Engineer: The target is an endonuclease from Flavobacteriaceae: MSNIQNFKEWRAEEMVKVFLLKSGFKFEIETFPTPMFDLFVKFKTNSNVKFAIEVKTKIRFQSRINKQMSALKTYRDAGLINIPVLLIKVDEKEEESEFDFLVFPSFKENKLLIRNEFKFIKLNKENFKMKMNSIEKWYAEK

The starting minibinder is: MTDRQQRILALAERAVERGNHEEVVAIIAIVRWLKNEPVDVEALRRMTPDELIDVLREFLERE

Folding the sequences together gives this model.
């Protein structure tokens, strides 16, 4: 594993943290030194509303996401993980990101579902707010 | 202890059997964080596997 790739991954996480600070939402962010998710996020306005973020660089996305999905299913089946999870794909070269839910709120089934096909959209304030509204709504209606 | 609590404890016990100390710490950190409890990861890292399992069991039983 090259030190250059590790630095790029760390930098991608920092870019996401900066986005969260500028998003218009007030968050508490934890970065536990765990192998699971990169960021653990609570809404300051309501600490019961929580989600996690997995950050991937564009170059290694496919190989890494397959491994992550297996670990996620194991933890989900044990009942450990029951929060929404965003997957953010960072293009460090173009300084652009796109995202989708990895674990998304299903209002029809009244539970959180692991996504197996992604429909990535541009990471910007408007699109992010839509995903945050979905998270808040799901917690409010439970 | 509920079925969910038993499954989480078993997950941690299997991580101990595999020698994956960081995974045990991660499981405890996640469980505490989900309940809005403080998480001191470095304190957890200094514990033995048996101590970690005892901490996890005790926390789960308070639910």
């Amino acid at each position: 594993m090259s030190n250059i790739q590790n630095f790029k991954e760390w930098r991608a996480e920092e870019m996401v943290k900066v986005f969260l600070l500028k998003s218009g939402f007030k968050f508490e962010i934890e970065t536990f030194p765990t192998p699971m998710f990169d960021l653990f996020v609570k809404f300051k306005t309501n600490s019961n509303v929580k989600f996690a973020i997995e950050v991937k660089t564009k170059i290694r996305f496919q190989s890494r996401i397959n491994k992550q999905m297996s670990a996620l299913k194991t933890y989900r089946d044990a009942g450990l993980i029951n929060i929404p999870v965003l997957l953010i794909k960072v293009d460090e070269k173009e300084e652009e990101s796109e995202f989708d839910f990895l674990v998304f709120p299903s209002f029809k089934e009244n539970k959180l579902l692991i996504r197996n096909e992604f429909k990535f959209i541009k990471l910007n304030k408007e699109n992010f707010k839509m995903k945050m509204n979905s998270i808040e709504k799901w917690y409010a209606e439970k | 202890m509920t079925d969910r609590q038993q499954r989480i404890l078993a997950l941690a016990e299997r991580a101990v059997e595999r020698g994956n100390h960081e995974e045990v710490v991660a499981i405890i950190a996640i469980v505490r964080w989900l309940k809005n409890e403080p998480v001191d990861v470095e304190a957890l890292r200094r514990m033995t596997p048996d101590e970690l399992i005892d901490v996890l069991r005790e926390f789960l039983e308070r639910e």

Analyst: All structures and binding outcomes here are predictions rather than measurements.

Engineer: What does Glu23→Arg/Ala26→Tyr do in the binder's second helix? Glu23 hydrogen-bonds to target Tyr75, and Ala26 rests against target Thr34.

Analyst: The variant about matches the start in silico, so the start remains the running best. Arg23 keeps the hydrogen bond, and Tyr26 also reaches target Met36 and Phe40, with no evident net benefit.

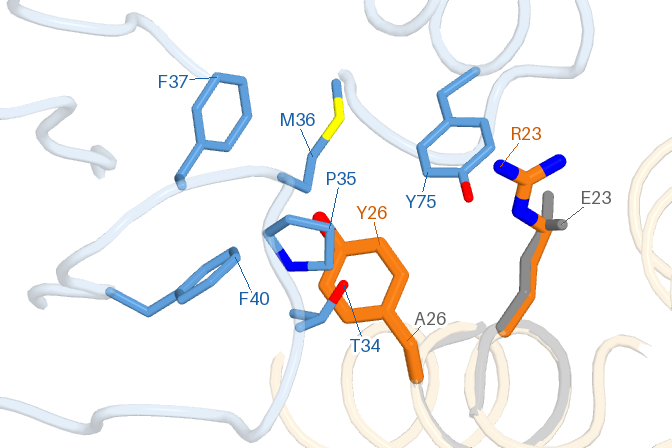
Ala26→Tyr/Glu23→Arg, with old side chains gray, new ones orange, and target residues including Thr34, Met36, Phe40 and Tyr75 blue. Each close-up shows one of several predicted models, with close polar atoms joined by dashes; only those that persist from model to model count as bonds in the text.

Engineer: And Arg7→Gln/Glu23→Gly/Asn36→Gln? On the target, Arg7 bonds to the Asp77 backbone, Glu23 to Tyr75, and the binder's loop residue Asn36 to Lys42 and Lys50.

Analyst: It underperforms badly in silico, and no reliable pose emerges. Disturbing these polar links together may be too much, and glycine may also loosen the helix.

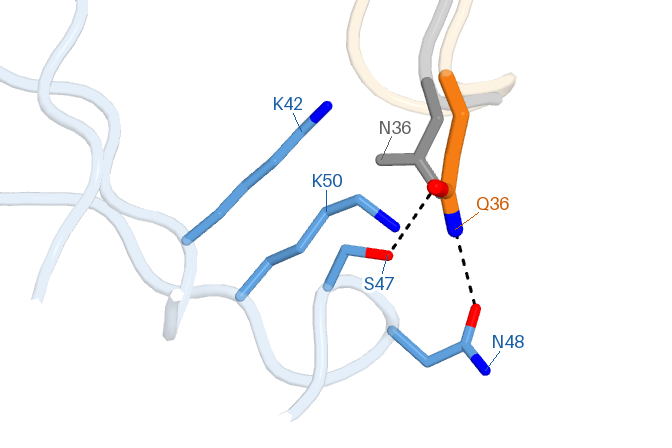
Asn36→Gln beside target Lys42, Ser47, Asn48 and Lys50.

Engineer: What about Arg7→Val/Trp33→Tyr? Arg7, in the first helix, meets target Asp77 and Ala78. Trp33, in the second, nestles among target Phe32, Phe40, Val41, Lys42, Lys50 and Ile83.

Analyst: This greatly underperforms in silico, with no convincing placement. Valine's side chain cannot hydrogen-bond and tyrosine offers less surface than tryptophan, so either swap could be responsible.

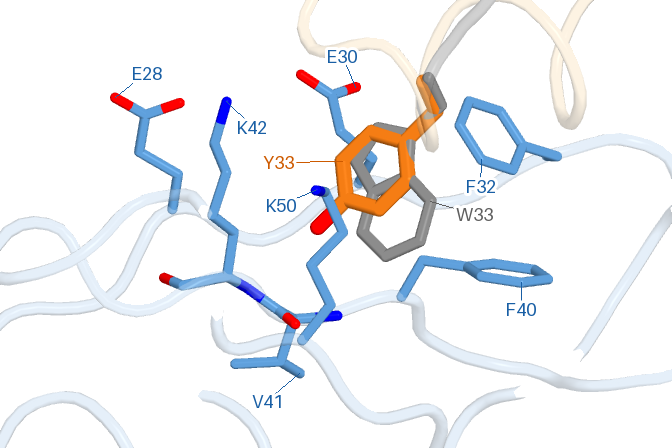
Trp33→Tyr among target Phe32, Phe40, Lys42 and Lys50.

Engineer: How does Ala29→Ser/Leu34→Val fare? In the second helix, Ala29 grazes target Phe32, and the Leu34 backbone bonds to target Lys50.

Analyst: It outperforms the start in silico and becomes the running best. Ser29 settles against Phe32, Val34 keeps the backbone bond, and binder Ile30 gains target Tyr75. The helix may sit more snugly, though neither swap can be credited alone.

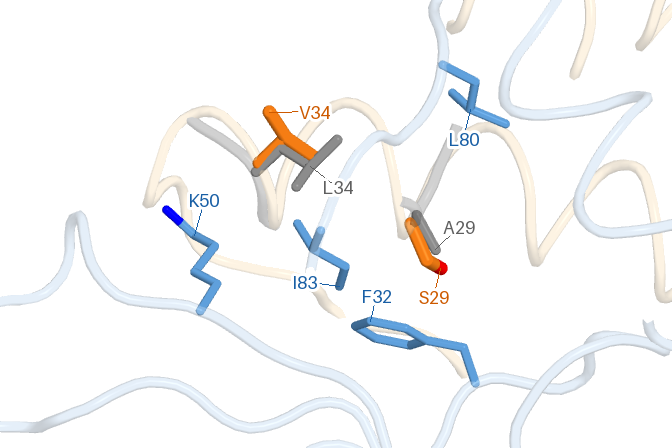
Leu34→Val/Ala29→Ser near target Phe32, Lys50, Leu80 and Ile83.

Engineer: And Arg4→Lys/Ile8→Glu/Val41→Ile? Arg4 bonds to the backbone of target Gly79, Ile8 touches target Leu80, and Val41, in the third helix, touches target Pro33.

Analyst: In silico it underperforms by a wide margin. Lys4 touches Gly79 without the bond, Glu8 lies against Leu80, and Ile41 moves to target Phe32. The lost bond and a charge against leucine are both plausible costs.

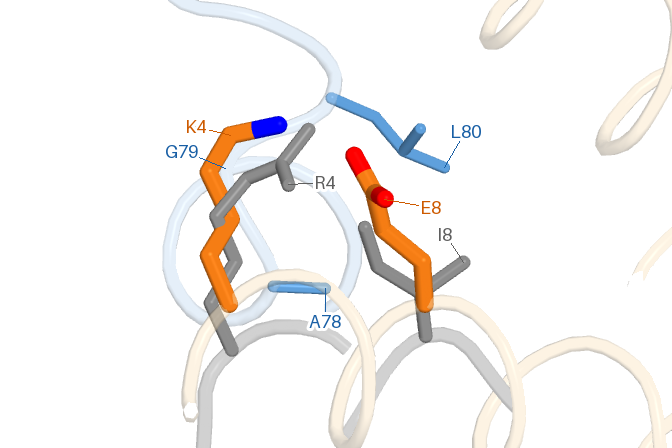
Arg4→Lys/Ile8→Glu beside target Ala78, Gly79 and Leu80.

Engineer: What of Ile8→Val/Ile27→Lys/Val41→Leu? Both isoleucines lean on target Leu80, and Val41 on target Pro33.

Analyst: It comes out about level in silico and is not kept. The binder shifts, bringing Val8 to target Thr74 and Tyr75 and Lys27 to target Met36 and Tyr75, while Leu41 holds Pro33. These contacts may offset binder Arg4 losing target Gly79.

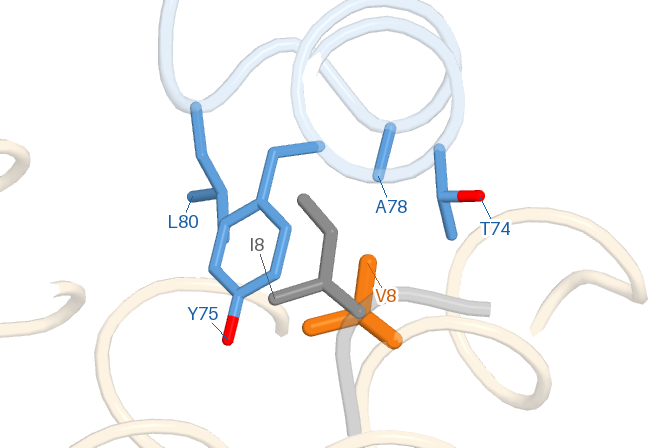
Ile8→Val near target Thr74, Tyr75 and Leu80, with the old binder laid onto the new pose.

Engineer: How about Arg7→Phe/Glu22→Asp? Arg7 lies against target Ala78, and Glu22, in the second helix, brushes target Pro33.

Analyst: The variant underperforms heavily in silico. Phe7 still meets Ala78, Asp22 has no lasting contact, and binder Arg4 no longer rests on target Gly79. An aromatic ring may be a poor partner for the backbone oxygens there.

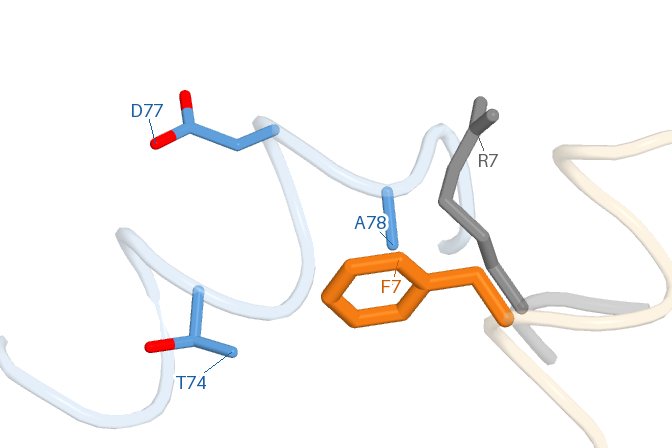
Arg7→Phe near target Thr74, Asp77 and Ala78.

Engineer: And Glu23→Lys alone, where the glutamate hydrogen-bonds to target Tyr75?

Analyst: That underperforms in silico. Lys23 touches Tyr75 without bonding, and binder Ile30 loses its contact with that ring. A looser overall hold on Tyr75 seems a likelier cause than positive charge, since an arginine-containing variant holds level.

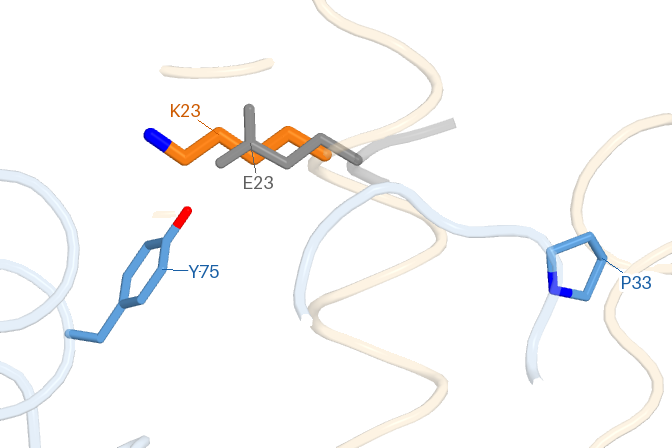
Glu23→Lys beside target Pro33 and Tyr75.

Engineer: What does Ile28→Val do? Ile28 is in the second helix, with no stable target contact.

Analyst: It outperforms the running best in silico and is carried forward. Val28 makes no stable contact either, so the interface does not explain the gain.

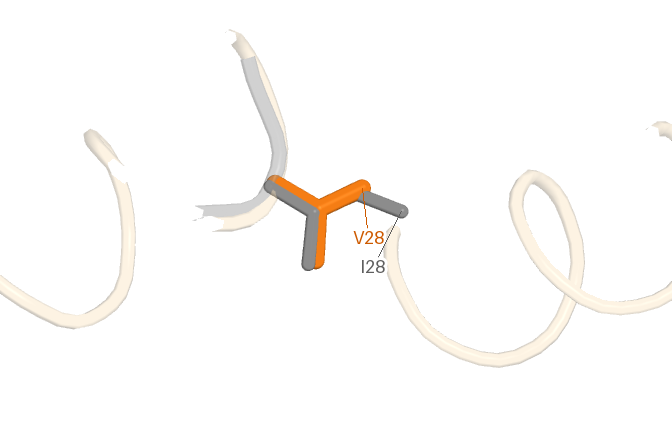
Ile28→Val, with no target residue close enough to draw.

Engineer: And Asp3→Pro/Glu13→Arg/Glu23→Asp? Asp3 and Glu13, in the first helix, do not engage the target, while Glu23 bonds to its Tyr75.

Analyst: In silico, this variant underperforms. Pro3 and Arg13 stay off the interface, and Asp23 only skims target Pro35 and Tyr75. Aspartate seems too short for the bond, but the other swaps could account for the decline.

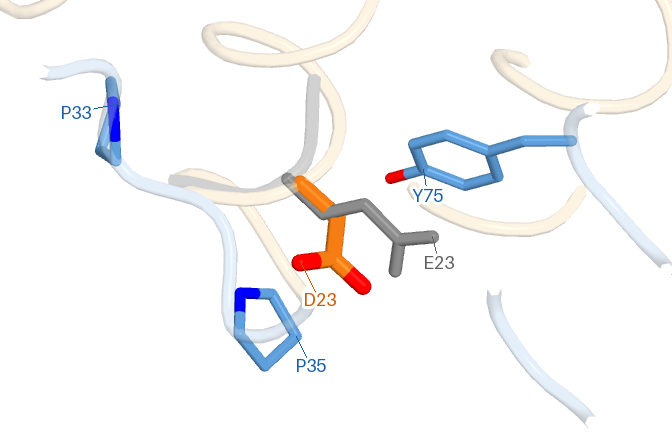
Glu23→Asp near target Pro33, Pro35 and Tyr75.

Engineer: What about Asp3→Pro/Asn20→Asp/Val34→Leu? Asp3 and the loop residue Asn20 lack steady target contacts, and the Val34 backbone bonds to target Lys50.

Analyst: It underperforms in silico, although those contacts are unchanged. Valine may suit position 34 better, or Pro3, shared with the previous variant, may be a liability.

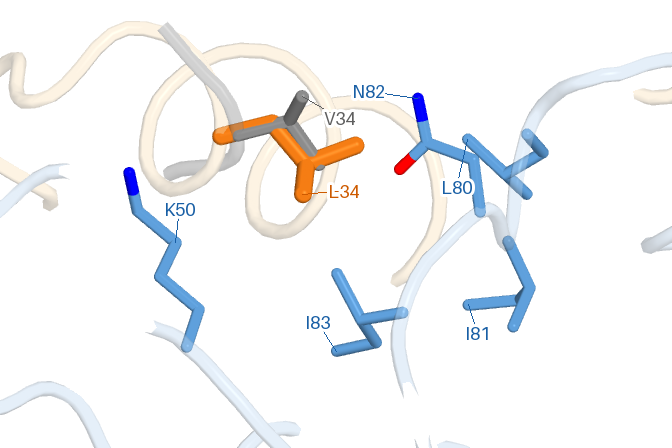
Val34→Leu beside target Lys50, Leu80, Ile81 and Ile83.

Engineer: How does Ile27→Phe/Ser29→Tyr/Trp33→Ile fare? Ile27 touches target Leu80, Ser29 target Phe32, and Trp33 the target patch around Phe32 and Phe40.

Analyst: It underperforms severely in silico, leaving no dependable pose. The new rings may crowd the interface, while isoleucine probably cannot replace tryptophan's broad face.

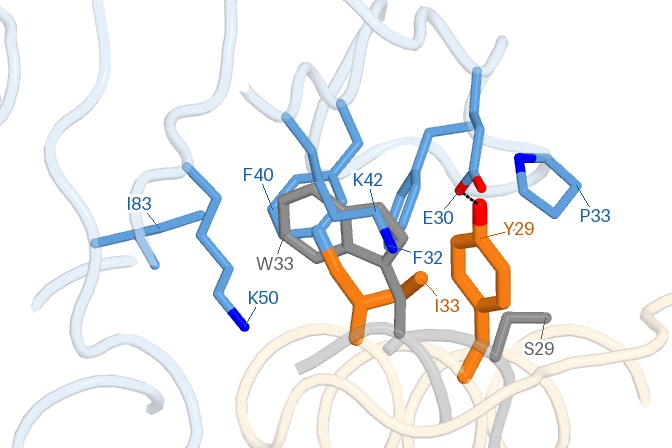
Trp33→Ile/Ser29→Tyr among target Phe32, Pro33, Phe40 and Lys50.

Engineer: And Arg7→Ile/Glu22→Ser/Ile27→Glu? Arg7 bonds to the backbone of target Asp77, Glu22 rests on target Pro33, and Ile27 on target Leu80.

Analyst: This underperforms sharply in silico. The pose shifts: Ile7 disengages, Ser22 grazes target Thr34, Glu27 bonds to target Tyr75, and binder Arg4 and Ile8 leave target Gly79. The new bond apparently cannot make up for the first helix's lost anchors.

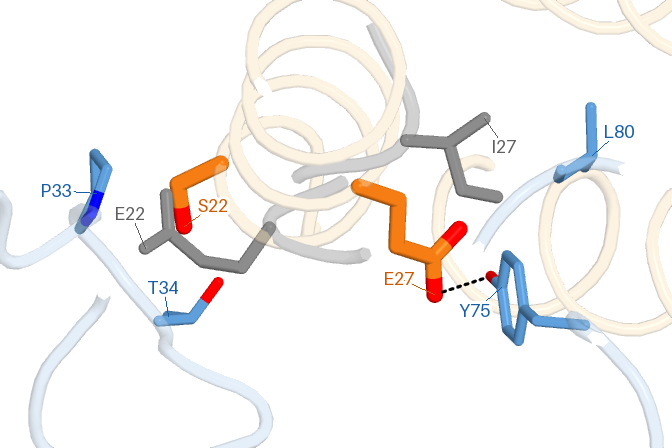
Ile27→Glu/Glu22→Ser near target Pro33, Thr34, Tyr75 and Leu80.

Engineer: What of Arg32→Leu, at a second-helix position with no persistent target contact?

Analyst: The swap underperforms in silico. Leu32 also stays clear, and binder Glu22 loses target Pro33. The contacts explain little, though leucine may suit an exposed site less well than arginine.

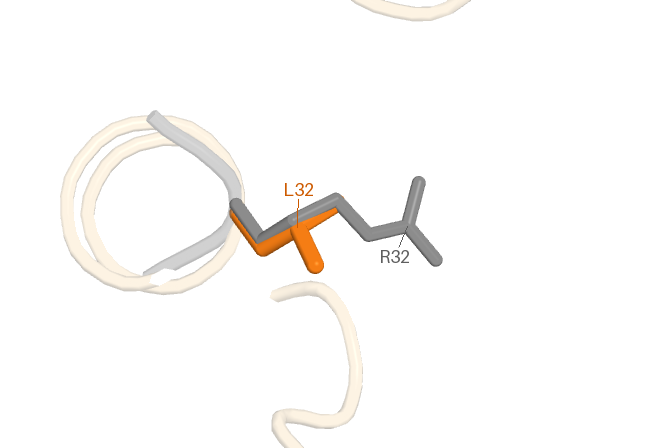
Arg32→Leu, with no target residue near enough to show.

Engineer: And Glu23→Asp/Val25→Phe/Val31→Ala, all in the second helix? Glu23 bonds to target Tyr75, Val25 touches target Pro33, and Val31 brushes target Leu80.

Analyst: It outperforms in silico and becomes the running best. Asp23 gives up the bond, Phe25 lies against Pro33, and Ala31 still skims Leu80. Binder Arg7 adds a bond to the backbone of target Ala78, and binder Ile30 gains target Phe32 and Thr34, while some other contacts lapse. Aromatic rings pair well with proline, which may help, but no variant isolates Phe25.

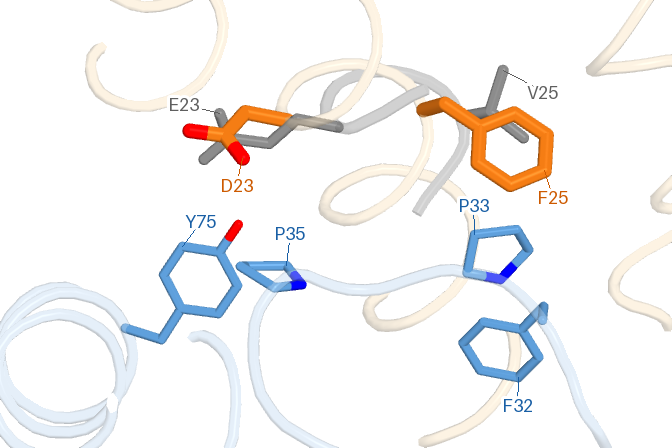
Glu23→Asp/Val25→Phe beside target Phe32, Pro33, Pro35 and Tyr75.

Engineer: How about Arg7→Gln/Ser29→Val/Ile30→Val? Arg7 bonds to the target backbone at Asp77 and Ala78, Ser29 touches target Phe32, and Ile30 spans target Phe32, Thr34, Phe40, Tyr75, Leu80 and Ile81.

Analyst: In silico it greatly underperforms. The binder shifts and Gln7 lets go. Val29 meets Phe32 and Thr34, while Val30 reaches only target Met36, Phe40 and Ile81. Lost backbone bonds and a less filled hydrophobic centre may both contribute.

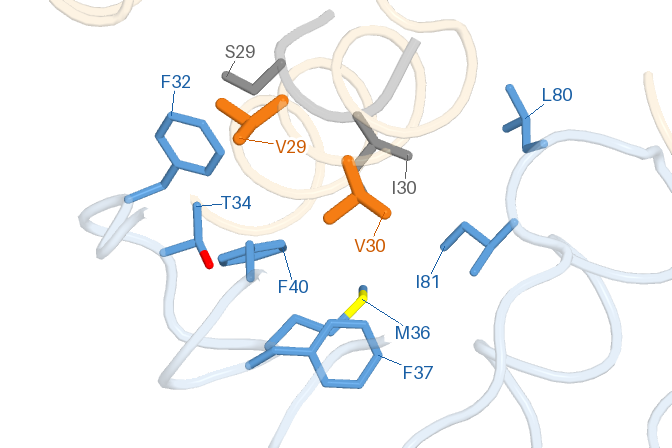
Ile30→Val/Ser29→Val among target Phe32, Thr34, Met36, Phe40 and Ile81.

Engineer: What does Arg4→Leu do alone? Arg4 lies against target Gly79 and bonds to its backbone.

Analyst: It underperforms the running best in silico. Leu4 keeps the contact without the bond, and binder Arg7 loses its bond to target Ala78. That suggests the site rewards arginine's hydrogen bonding beyond simple contact.

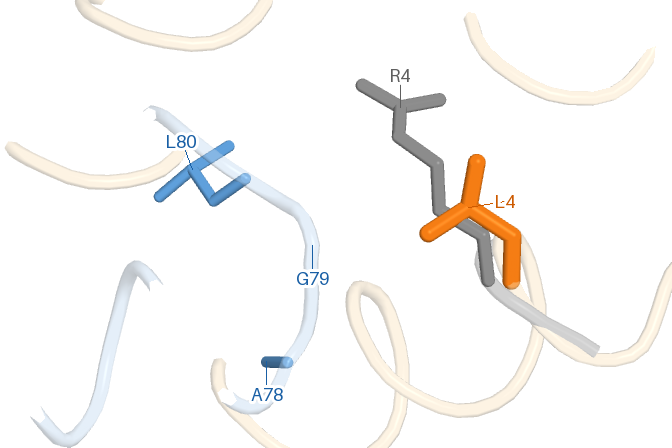
Arg4→Leu beside target Ala78, Gly79 and Leu80.

Engineer: And Ile8→Leu/Trp33→Tyr? Ile8 touches target Gly79 and Leu80, while Trp33 covers target Glu30, Phe32, Phe40 and their neighbours.

Analyst: The pair underperforms by a large margin in silico. Leu8 trades Gly79 for target Ala78. Tyr33 bonds to the backbone of target Val41 but loses Glu30 and Phe32, and binder Arg4 and Arg7 each lose a bond. Reduced ring coverage or a disturbed first helix could explain it.

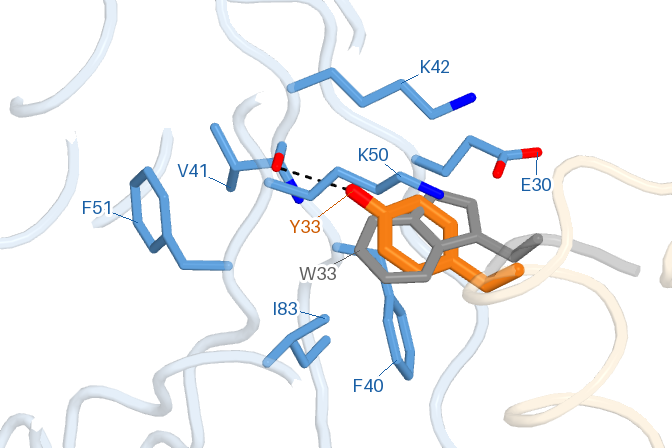
Trp33→Tyr among target Glu30, Phe40, Val41, Lys42 and Lys50.

Engineer: What about Leu11→Phe/Ile30→Val? Leu11, in the first helix, rests on target Tyr75, and Ile30 bridges the target's hydrophobic residues from Phe32 to Ile81.

Analyst: It underperforms markedly in silico. Phe11 hardly reaches Tyr75, and Val30 retains only target Phe40. Both Val30 variants lose coverage, suggesting that isoleucine's extra carbon matters, though neither tests it alone.

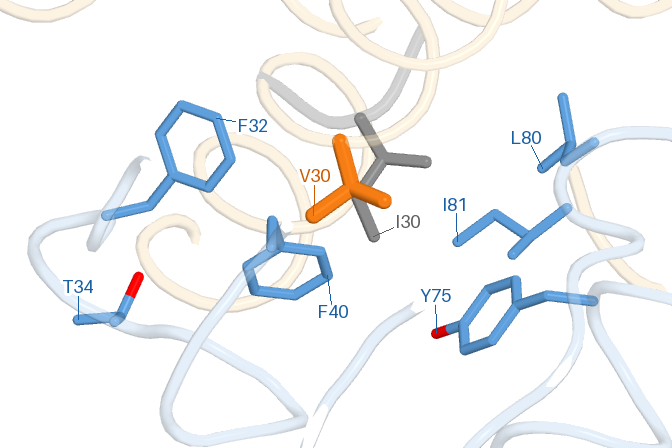
Ile30→Val near target Phe32, Phe40, Tyr75, Leu80 and Ile81.

Engineer: Which design is best overall?

Analyst: The one carrying Glu23→Asp/Val25→Phe/Ile28→Val/Ala29→Ser/Val31→Ala/Leu34→Val. It far outperforms the start in silico, with a confidently predicted interface. Its sequence is: MTDRQQRILALAERAVERGNHEDVFAIVSIARWVKNEPVDVEALRRMTPDELIDVLREFLERE

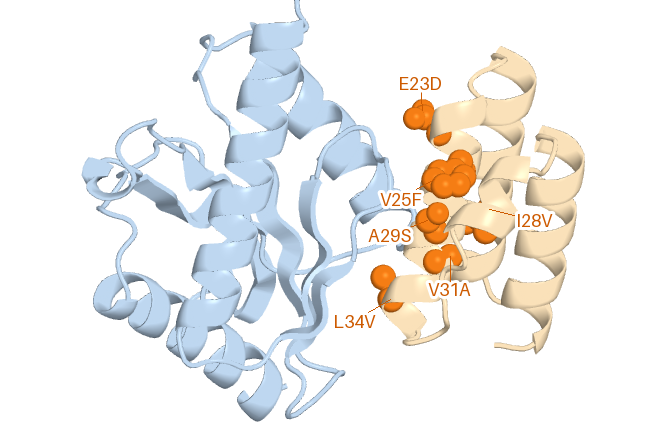
The whole final complex, with the target pale blue, the binder pale orange, and side chains that differ from the start as orange spheres.

Engineer: What does this target want from a binder?

Analyst: The predictions favor a hydrophobic second-helix face, with Ile30 bridging target Phe32, Phe40, Tyr75, Leu80 and Ile81, and the broad ring of Trp33 covering target Phe32, Phe40, Lys42 and Lys50. Aliphatic side chains at binder positions 8, 11 and 27 extend that face over target Tyr75 and Leu80.

At the edges, they favor hydrogen bonds: from Arg4 and Arg7 to the target backbone between Asp77 and Gly79, and from Asn36 to target Lys42, Ser47 and Lys50. The best design also sets Phe25 against target Pro33, a small Ser29 against target Phe32 and Val34 against target Ile81, though each arrives with other swaps. Binder position 23 can give up its hydrogen bond in some settings, and away from the interface Val28 and Arg32 are preferred.

The predictions argue against replacing Arg4 or Arg7, shrinking Ile30 or Trp33, or putting acidic residues at binder positions 8 and 27. Of those warnings, only the one for Arg4 is backed by a swap made alone.